The target is a resolvase/invertase-type recombinase catalytic domain-containing protein from the Wolbachia endosymbiont of Folsomia candida: MEVQMEVVGLYIVSKKQRKQIEELKNRIIKDGHDLLEENEFIGKAELESLRYQVAKGRIEKIYVYSPDDLSEKFADQIKLVREFHQAGAEVIFLKHETKGLISSLLWKSQWAMEKYKHAMEWQIS

The starting binder is a 73-residue minibinder: MSEELIRRLKRLRFEFEDAMLATLEKYAEKADDILDENGELSEEERERIQRAAVREMDRIVDYYFPPLKRLAR

In silico complex, binder last:
């Protein structure tokens, strides 16, 4: 039972990733969200703007194509995910590489977190 | 359900999620420290780190799920 009132954002490194941008937008629509143009963060420089808006509590979900878009360093990828989580925002990755170490661990953690969230929501209902 | 119980459940969920992410950060740092000049890990290094991270994540799951069930009773 997802509330359709969540404020979501999209982040990708380059406007040249047109296919990936369309996949992100399609996934946002599939998940039942309305993506405002002001919450489209397209370009490497837009990462700082995204971080600012998340820190202000203005974005609750962030759609990213892959962890590699956040940084080339694994630890920096996870530090950003943690930063967003501390501010109350969830990061959604579209691409999960089964052979990628961090991608596979992120997938496992996300699955466990979703299972926990579902169990908690069942108890509240 | 009381508002206090709901707050405790939400706090427990946040703690669980942060513990999982902290574990990922730890092993991501270890992986970054041993990357070769091409930014890659050997298959053996990848598997070793993956097994250690998964084992620790499983312990976190085992730690946090029972308290959730007890609070919900």
């Amino acid at each position: 039972m997802e509330v359709q009132m969540e404020v979501v954002g999209l982040y990708i490194v380059s406007k040249k990733q047109r296919k990936q941008i369309e996949e992100l937008k399609n996934r946002i629509i599939k998940d039942g969200h309305d993506l405002l143009e002001e919450n489209e963060f397209i370009g490497k420089a837009e990462l700082e703007s995204l971080r600012y808006q998340v820190a202000k509590g203005r974005i609750e979900k962030i759609y990213v194509y892959s962890p590699d878009d956040l940084s080339e360093k694994f630890a920096d990828q996870i530090k950003l995910v943690r930063e967003f989580h501390q501010a109350g925002a969830e990061v959604i990755f579209l691409k999960h590489e089964t052979k990628g170490l961090i991608s596979s661990l992120l997938w496992k953690s996300q699955w466990a977190m979703e299972k926990y969230k579902h169990a908690m929501e069942w108890q509240i209902s | 359900m009381s508002e206090e119980l709901i707050r405790r459940l939400k706090r427990l969920r946040f703690e669980f999620e942060d513990a999982m992410l902290a574990t990922l950060e730890k092993y991501a740092e270890k992986a970054d420290d041993i990357l070769d000049e091409n930014g890659e890990l050997s298959e053996e290094e990848r598997e070793r780190i993956q097994r250690a991270a998964v084992r620790e994540m499983d312990r976190i799951v085992d730690y946090y799920f029972p308290p959730l069930k007890r609070l919900a009773r």

The site is a mostly helical surface, which the binder covers with two helices. The first runs from the target's Met120 and Ile124, past His85 and Arg82, to Phe74 and Ala75. The second returns along the target's Leu101, Lys108 and Tyr116. Of the residues named here, those numbered 73 or higher belong to the target, and the rest to the binder.

All structures and binding outcomes are computed predictions, with no measurement behind them. Each design is compared with the working design, the best so far, which is initially the starting binder.

## Design 1: positions 14 and 31

With p.Phe14Tyr/p.Ala31Asp, the binder is predicted to bind much more weakly. Phe14 rests against the target's His85 and Gln86, whereas tyrosine keeps only His85. Further along the first helix, Asp31 loses the contact that alanine makes with the target's Phe74, and the whole binder shifts. A carboxylate is plausibly a poor neighbour for that nonpolar ring, though either edit could be responsible.

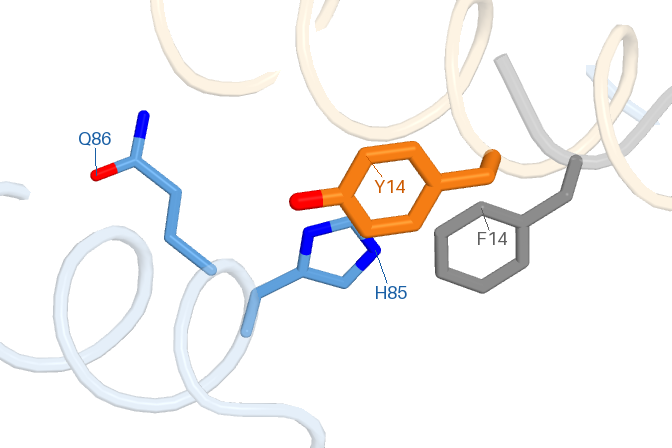
The p.Phe14Tyr edit, with the old binder laid onto the new pose, the old side chain gray, the new one orange, and target His85 and Gln86 blue. Here and below, any dashes link polar atoms that lie close in one sampled model; the text follows the consensus of the predictions, so the two can differ.

## Design 2: positions 28 and 41

The p.Ala28Val/p.Leu41Phe design is predicted to bind far more weakly. Val28 keeps alanine's contacts with target Phe74 and Ala75 and adds Ile102, while Phe41, in the binder's loop, finds no steady partner. Nearby, Glu25, Glu29 and Ala31 each lose a contact, suggesting that the branched valine wedges this stretch of helix away from the target.

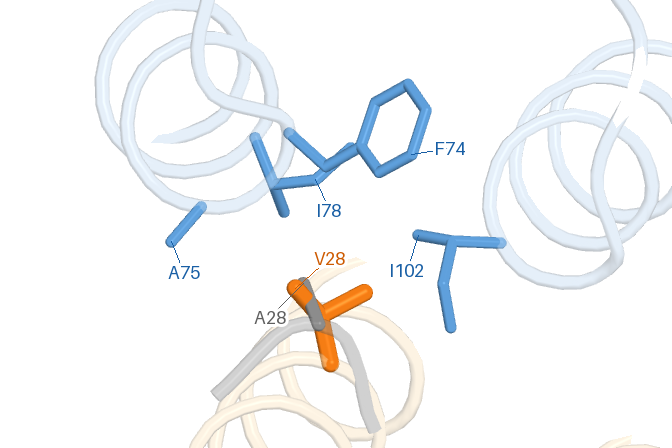
The p.Ala28Val edit among target Phe74, Ala75, Ile78 and Ile102.

## Design 3: positions 14 and 25

After p.Phe14Asp/p.Glu25Arg, the binder is predicted to bind much more weakly. Neither new side chain holds steady contact with the target. Asp14 gives up His85 and Gln86, and Arg25 gives up Ile78, Lys79 and a salt bridge to Arg82. Placing a positive charge beside the target's lysine and arginine probably turns attraction into repulsion.

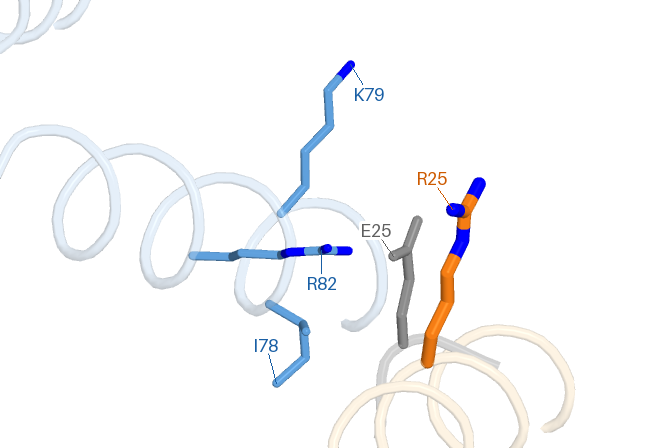
The p.Glu25Arg edit with target Ile78, Lys79 and Arg82.

## Design 4: positions 20 and 22

The pair p.Met20Tyr/p.Ala22Tyr gives a design predicted to bind far more weakly. Tyr20 retains methionine's contact with target Ser109 and adds Ala112, while Tyr22 leans on Arg82, which alanine only grazes. These gains do not explain the result. One possibility is that a rigid ring fits poorly in the space that flexible Met20 occupies.

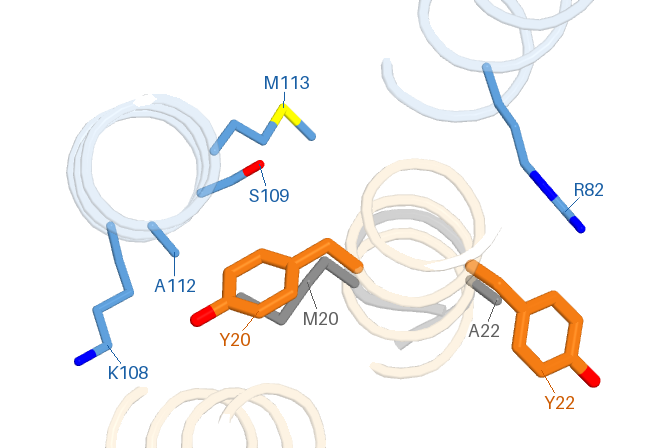
The p.Met20Tyr/p.Ala22Tyr edits with target Arg82, Ser109 and Ala112.

## Design 5: positions 20 and 21

Carrying p.Met20Trp/p.Leu21Phe, the binder is predicted to bind more weakly. Trp20 hydrogen bonds to target Ser109 and spreads over Lys108, Ala112 and Met113. Phe21 keeps Arg82 and His85 but trades Val81 for Met113. Binder residues Ile6, Lys10 and Arg13 lose contacts, so added bulk in the middle of the helix may unseat its beginning.

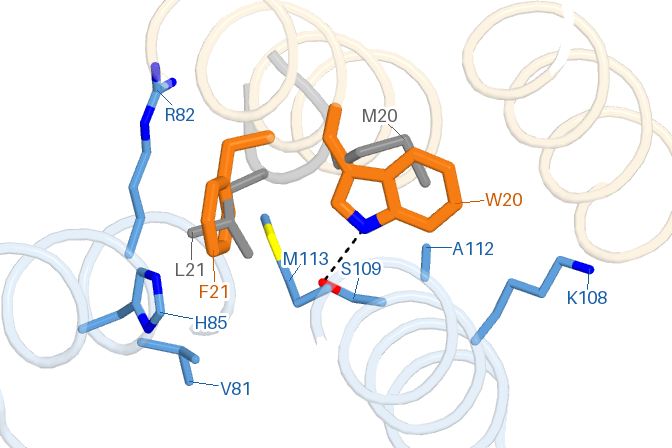
The p.Met20Trp/p.Leu21Phe edits with target Val81, Arg82, His85, Ser109 and Met113.

## Design 6: positions 14 and 17

The p.Phe14Met/p.Glu17Leu design is predicted to bind more weakly. Leu17 still touches target His85 and Met113 but cannot form glutamate's hydrogen bond to the histidine. Met14 keeps His85 and loses Gln86. The missing hydrogen bond is a plausible cost, although the two edits cannot be separated.

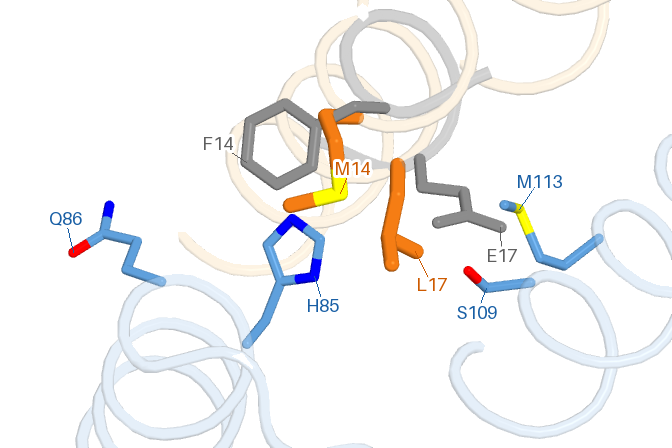
The p.Phe14Met/p.Glu17Leu edits near target His85, Gln86 and Met113.

## Design 7: positions 32 and 57

With p.Asp32Glu/p.Met57Ile, the binder is predicted to bind far more weakly. Asp32 hydrogen bonds to the backbone of Phe74 and Ala75 at the start of a target helix, where exposed amide groups suit a carboxylate. The longer glutamate keeps those bonds but rests on Ala75 instead of Lys73 and Phe74. On the binder's second helix, Ile57 retains target Lys108 and loses Ser109. Both edits preserve chemical character, so length or branching probably matters.

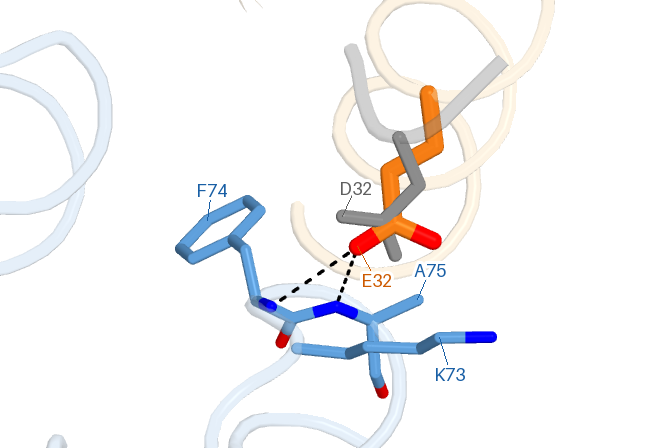
The p.Asp32Glu edit beside target Lys73, Phe74 and Ala75.

## Design 8: positions 9 and 65

The p.Leu9Met/p.Phe65Met design is predicted to bind more tightly and becomes the working design. Met9, on the first helix, keeps leucine's contact with target Met120 and also reaches Gln123. Met65, on the second, stays against Tyr116 but lets go of Lys115. Flexible, unbranched side chains may settle more easily against this end of the site, though the gain can be assigned only to the pair.

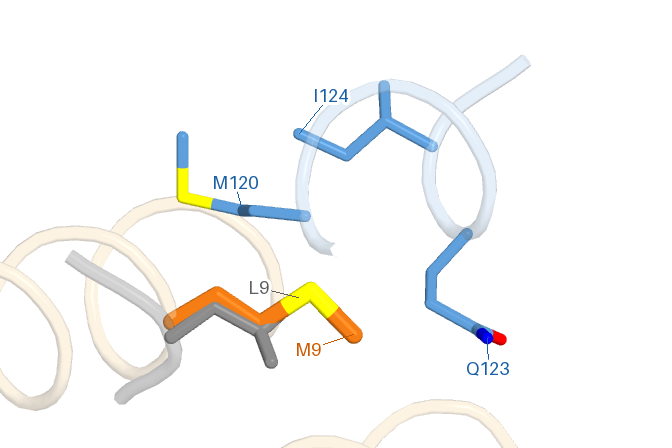
The p.Leu9Met edit with target Met120, Gln123 and Ile124.

## Design 9: positions 17 and 29

Adding p.Glu17Asp/p.Glu29Pro yields a binder predicted to bind more weakly. The shorter Asp17 touches target His85 and Met113 without making the hydrogen bond to His85. Pro29 only brushes Ala75, on which glutamate rests. Proline also lacks the amide hydrogen that a helix needs, so it may disturb the binder itself.

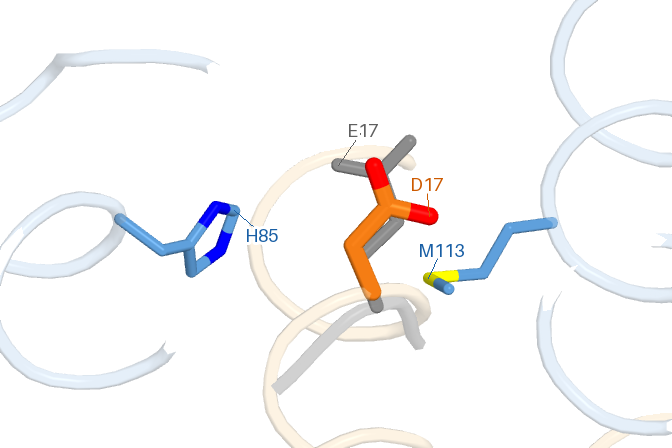
The p.Glu17Asp edit with target His85 and Met113.

## Design 10: positions 17 and 65

The p.Glu17Tyr/p.Met65Pro design is predicted to bind more weakly. Tyr17 reaches target Ser109 and Gln110 in addition to His85 and Met113, but forfeits the hydrogen bond. Pro65 keeps little of methionine's contact with Tyr116. The lost bond, the lost packing or a distorted second helix could each contribute.

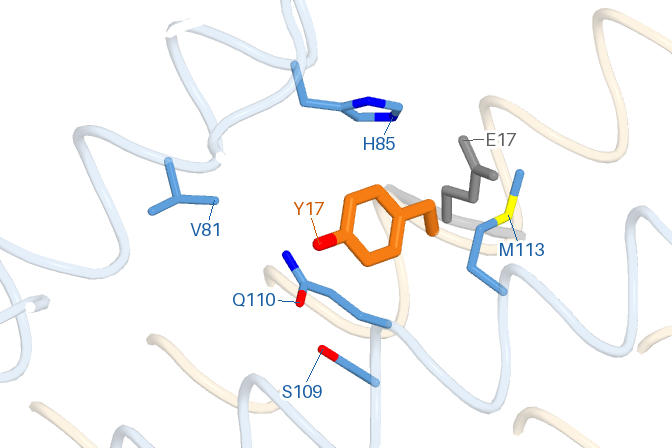
The p.Glu17Tyr edit among target His85, Ser109, Gln110 and Met113.

## Design 11: positions 16 and 22

With p.Phe16Ile/p.Ala22Tyr, predicted binding is essentially unchanged, and neither edit is kept. Ile16 holds target Met113 and Tyr116 but loses Ala112, while Tyr22 again lies against Arg82. The edits may each be harmless or may offset one another. Since Tyr22 is tolerated here, Tyr20 is the likelier source of trouble in design 4.

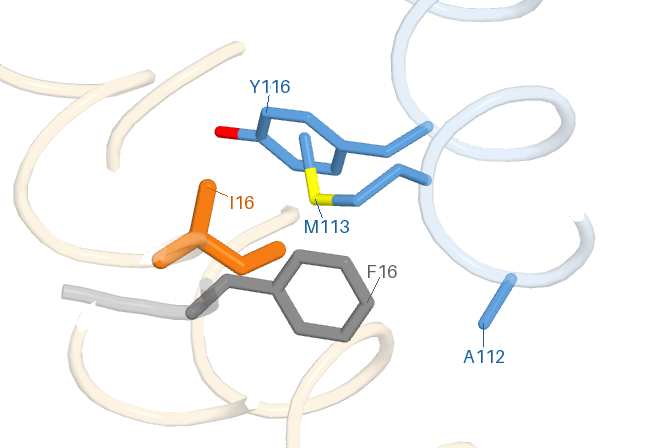
The p.Phe16Ile edit with target Ala112, Met113 and Tyr116.

## Design 12: positions 14 and 16

A binder bearing p.Phe14Asn/p.Phe16Leu is predicted to bind more weakly. Leu16 keeps the same target partners as isoleucine in design 11, while Asn14 loses Gln86 and scarcely reaches His85. That comparison points tentatively to the asparagine, which is smaller than phenylalanine and less suited to a helix.

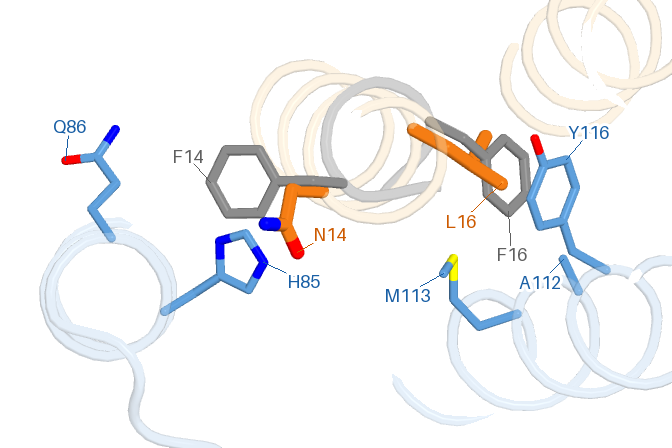
The p.Phe14Asn/p.Phe16Leu edits with target His85, Gln86, Ala112, Met113 and Tyr116.

## Design 13: positions 21 and 24

With p.Leu21Phe/p.Leu24Met, the binder is predicted to bind more tightly, and both edits join the working design. Each keeps the target partners of the leucine it replaces: Val81, Arg82, His85 and Met113 for Phe21, and Ile78, Leu105, Leu106 and Ser109 for Met24. The new shapes may fill this largely nonpolar centre better.

Elsewhere, binder Arg46 gains a hydrogen bond to the backbone of target Lys99, and Met57 reaches Leu105, while Phe14 leaves His85 and Gln86. Phe21 also occurs in design 5, so it does not guarantee a gain.

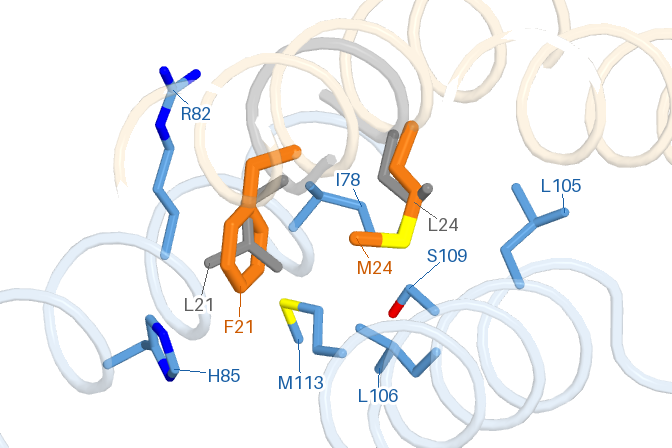
The p.Leu21Phe/p.Leu24Met edits with target Ile78, Arg82, His85, Leu105, Leu106 and Met113.

## Design 14: positions 28 and 41

The p.Ala28Lys/p.Leu41Tyr design is predicted to bind much more weakly. The binder adopts a different pose, in which Lys28 keeps target Phe74 but loses Ala75. Tyr41 meets Ile102, whereas leucine only skims Phe74 and Leu101. Position 28 may have little room to spare, although both here and in design 2 the loop residue changes too.

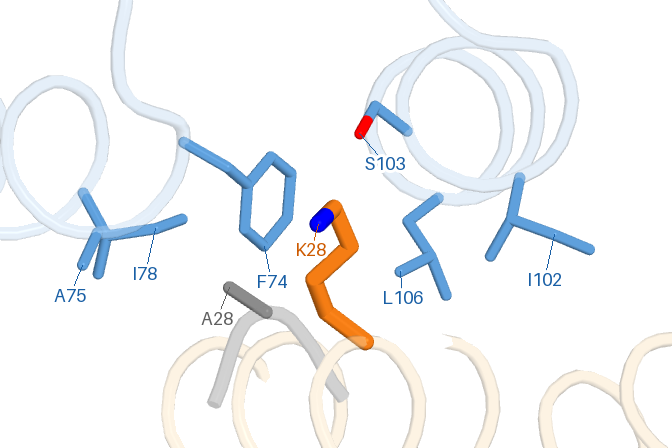
The p.Ala28Lys edit among target Phe74, Ala75, Ile78 and Ile102.

## Design 15: positions 17 and 25

After p.Glu17Asp/p.Glu25Lys, the binder is predicted to bind more weakly. This time Asp17 preserves both the hydrogen bond to target His85 and the contact with Met113. Lys25 loses Lys79 and the Arg82 salt bridge, and hardly reaches Ile78. Charge reversal is therefore the likelier cause, in keeping with design 3.

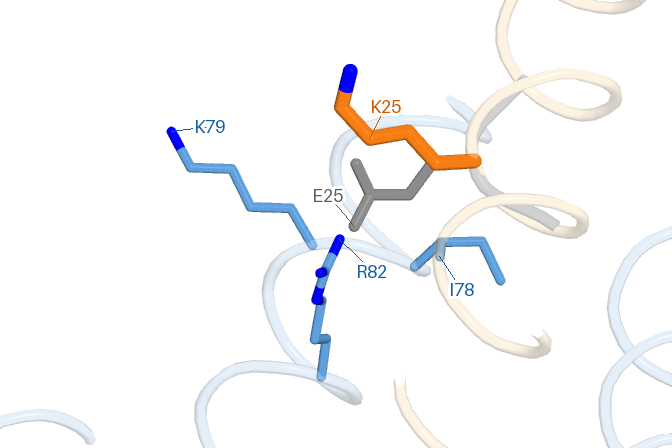
The p.Glu25Lys edit with target Ile78, Lys79 and Arg82.

## Design 16: positions 25 and 32

The pair p.Glu25Gln/p.Asp32Met produces a design predicted to bind far more weakly. Gln25 replaces the salt bridge to target Arg82 with a hydrogen bond and loses Ile78 and Lys79. Met32 touches Phe74 and Ala75 but no longer bonds to their backbone. Removing both negative charges probably suits this positively charged part of the target poorly.

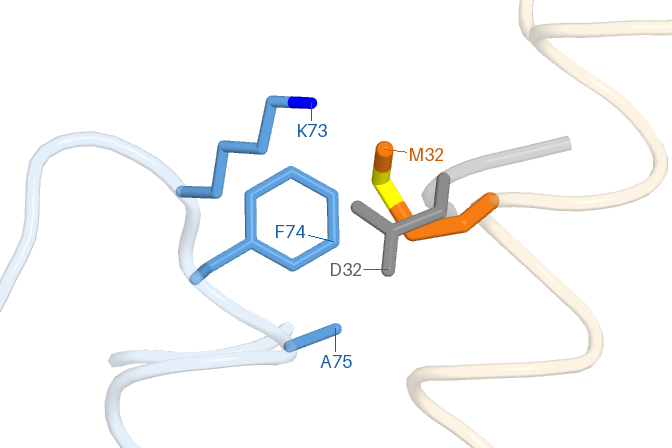
The p.Asp32Met edit beside target Lys73, Phe74 and Ala75.

## Design 17: positions 17 and 31

With p.Glu17Lys/p.Ala31Leu, the binder is predicted to bind much more weakly. Lys17 lies against target His85 without the hydrogen bond and loses Met113. Leu31 touches Phe74 just as alanine does, gaining no partner for its extra bulk. Loss of the hydrogen bond acceptor, crowding at Phe74, or both may be responsible.

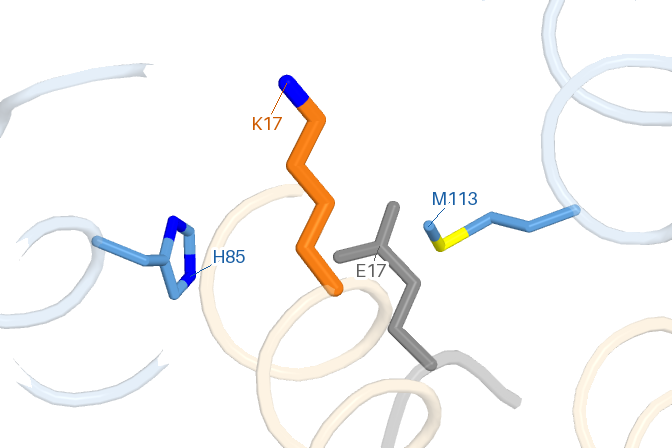
The p.Glu17Lys edit with target His85 and Met113.

## The resulting binder

The best design overall is design 13, which carries p.Leu9Met/p.Leu21Phe/p.Leu24Met/p.Phe65Met. It is predicted to bind more tightly than the starting binder, and its interface is modelled with confidence.

Its sequence is: MSEELIRRMKRLRFEFEDAMFATMEKYAEKADDILDENGELSEEERERIQRAAVREMDRIVDYYMPPLKRLAR

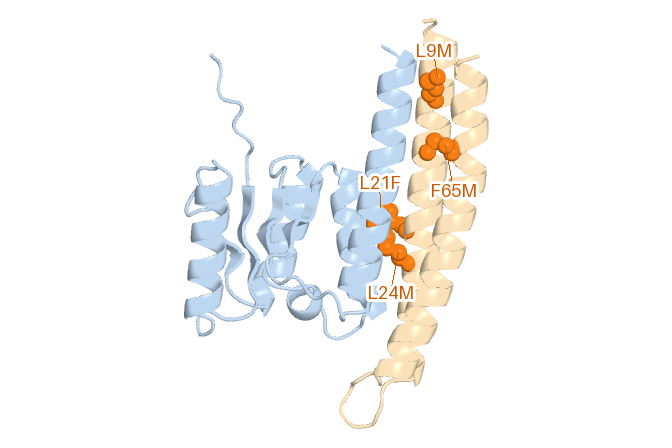
The whole final complex, with the target pale blue, the binder pale orange and the side chains that differ from the start as orange spheres.

## What this target wants

The predictions favor a nonpolar centre, with binder Phe21 and Met24 together against the target helices bearing Ile78 and Leu105. They also favor the flexible pair Met9 and Met65, near target Met120 and Tyr116. Binder Phe16 covers target Met113 and Tyr116, where isoleucine also appears tolerable.

Around this centre, they favor acidic binder residues: Glu17 for target His85, Glu25 for Arg82, and Asp32 for the backbone of Phe74 and Ala75. Binder Asp18 and Asp58 add salt bridges to Arg82 and Lys108, though no edit tests them.

Because every edit comes paired, lessons about single positions remain inferences. Within that limit, the predictions favor keeping phenylalanine at binder position 14, although the final contacts do not show why, along with methionine at 20 and small alanines at 28 and 31. They disfavor positive charge at 17 or 25, replacement of Asp32, aromatic bulk at 20 and proline within either helix, and they do not reward a larger side chain merely for touching more of the target.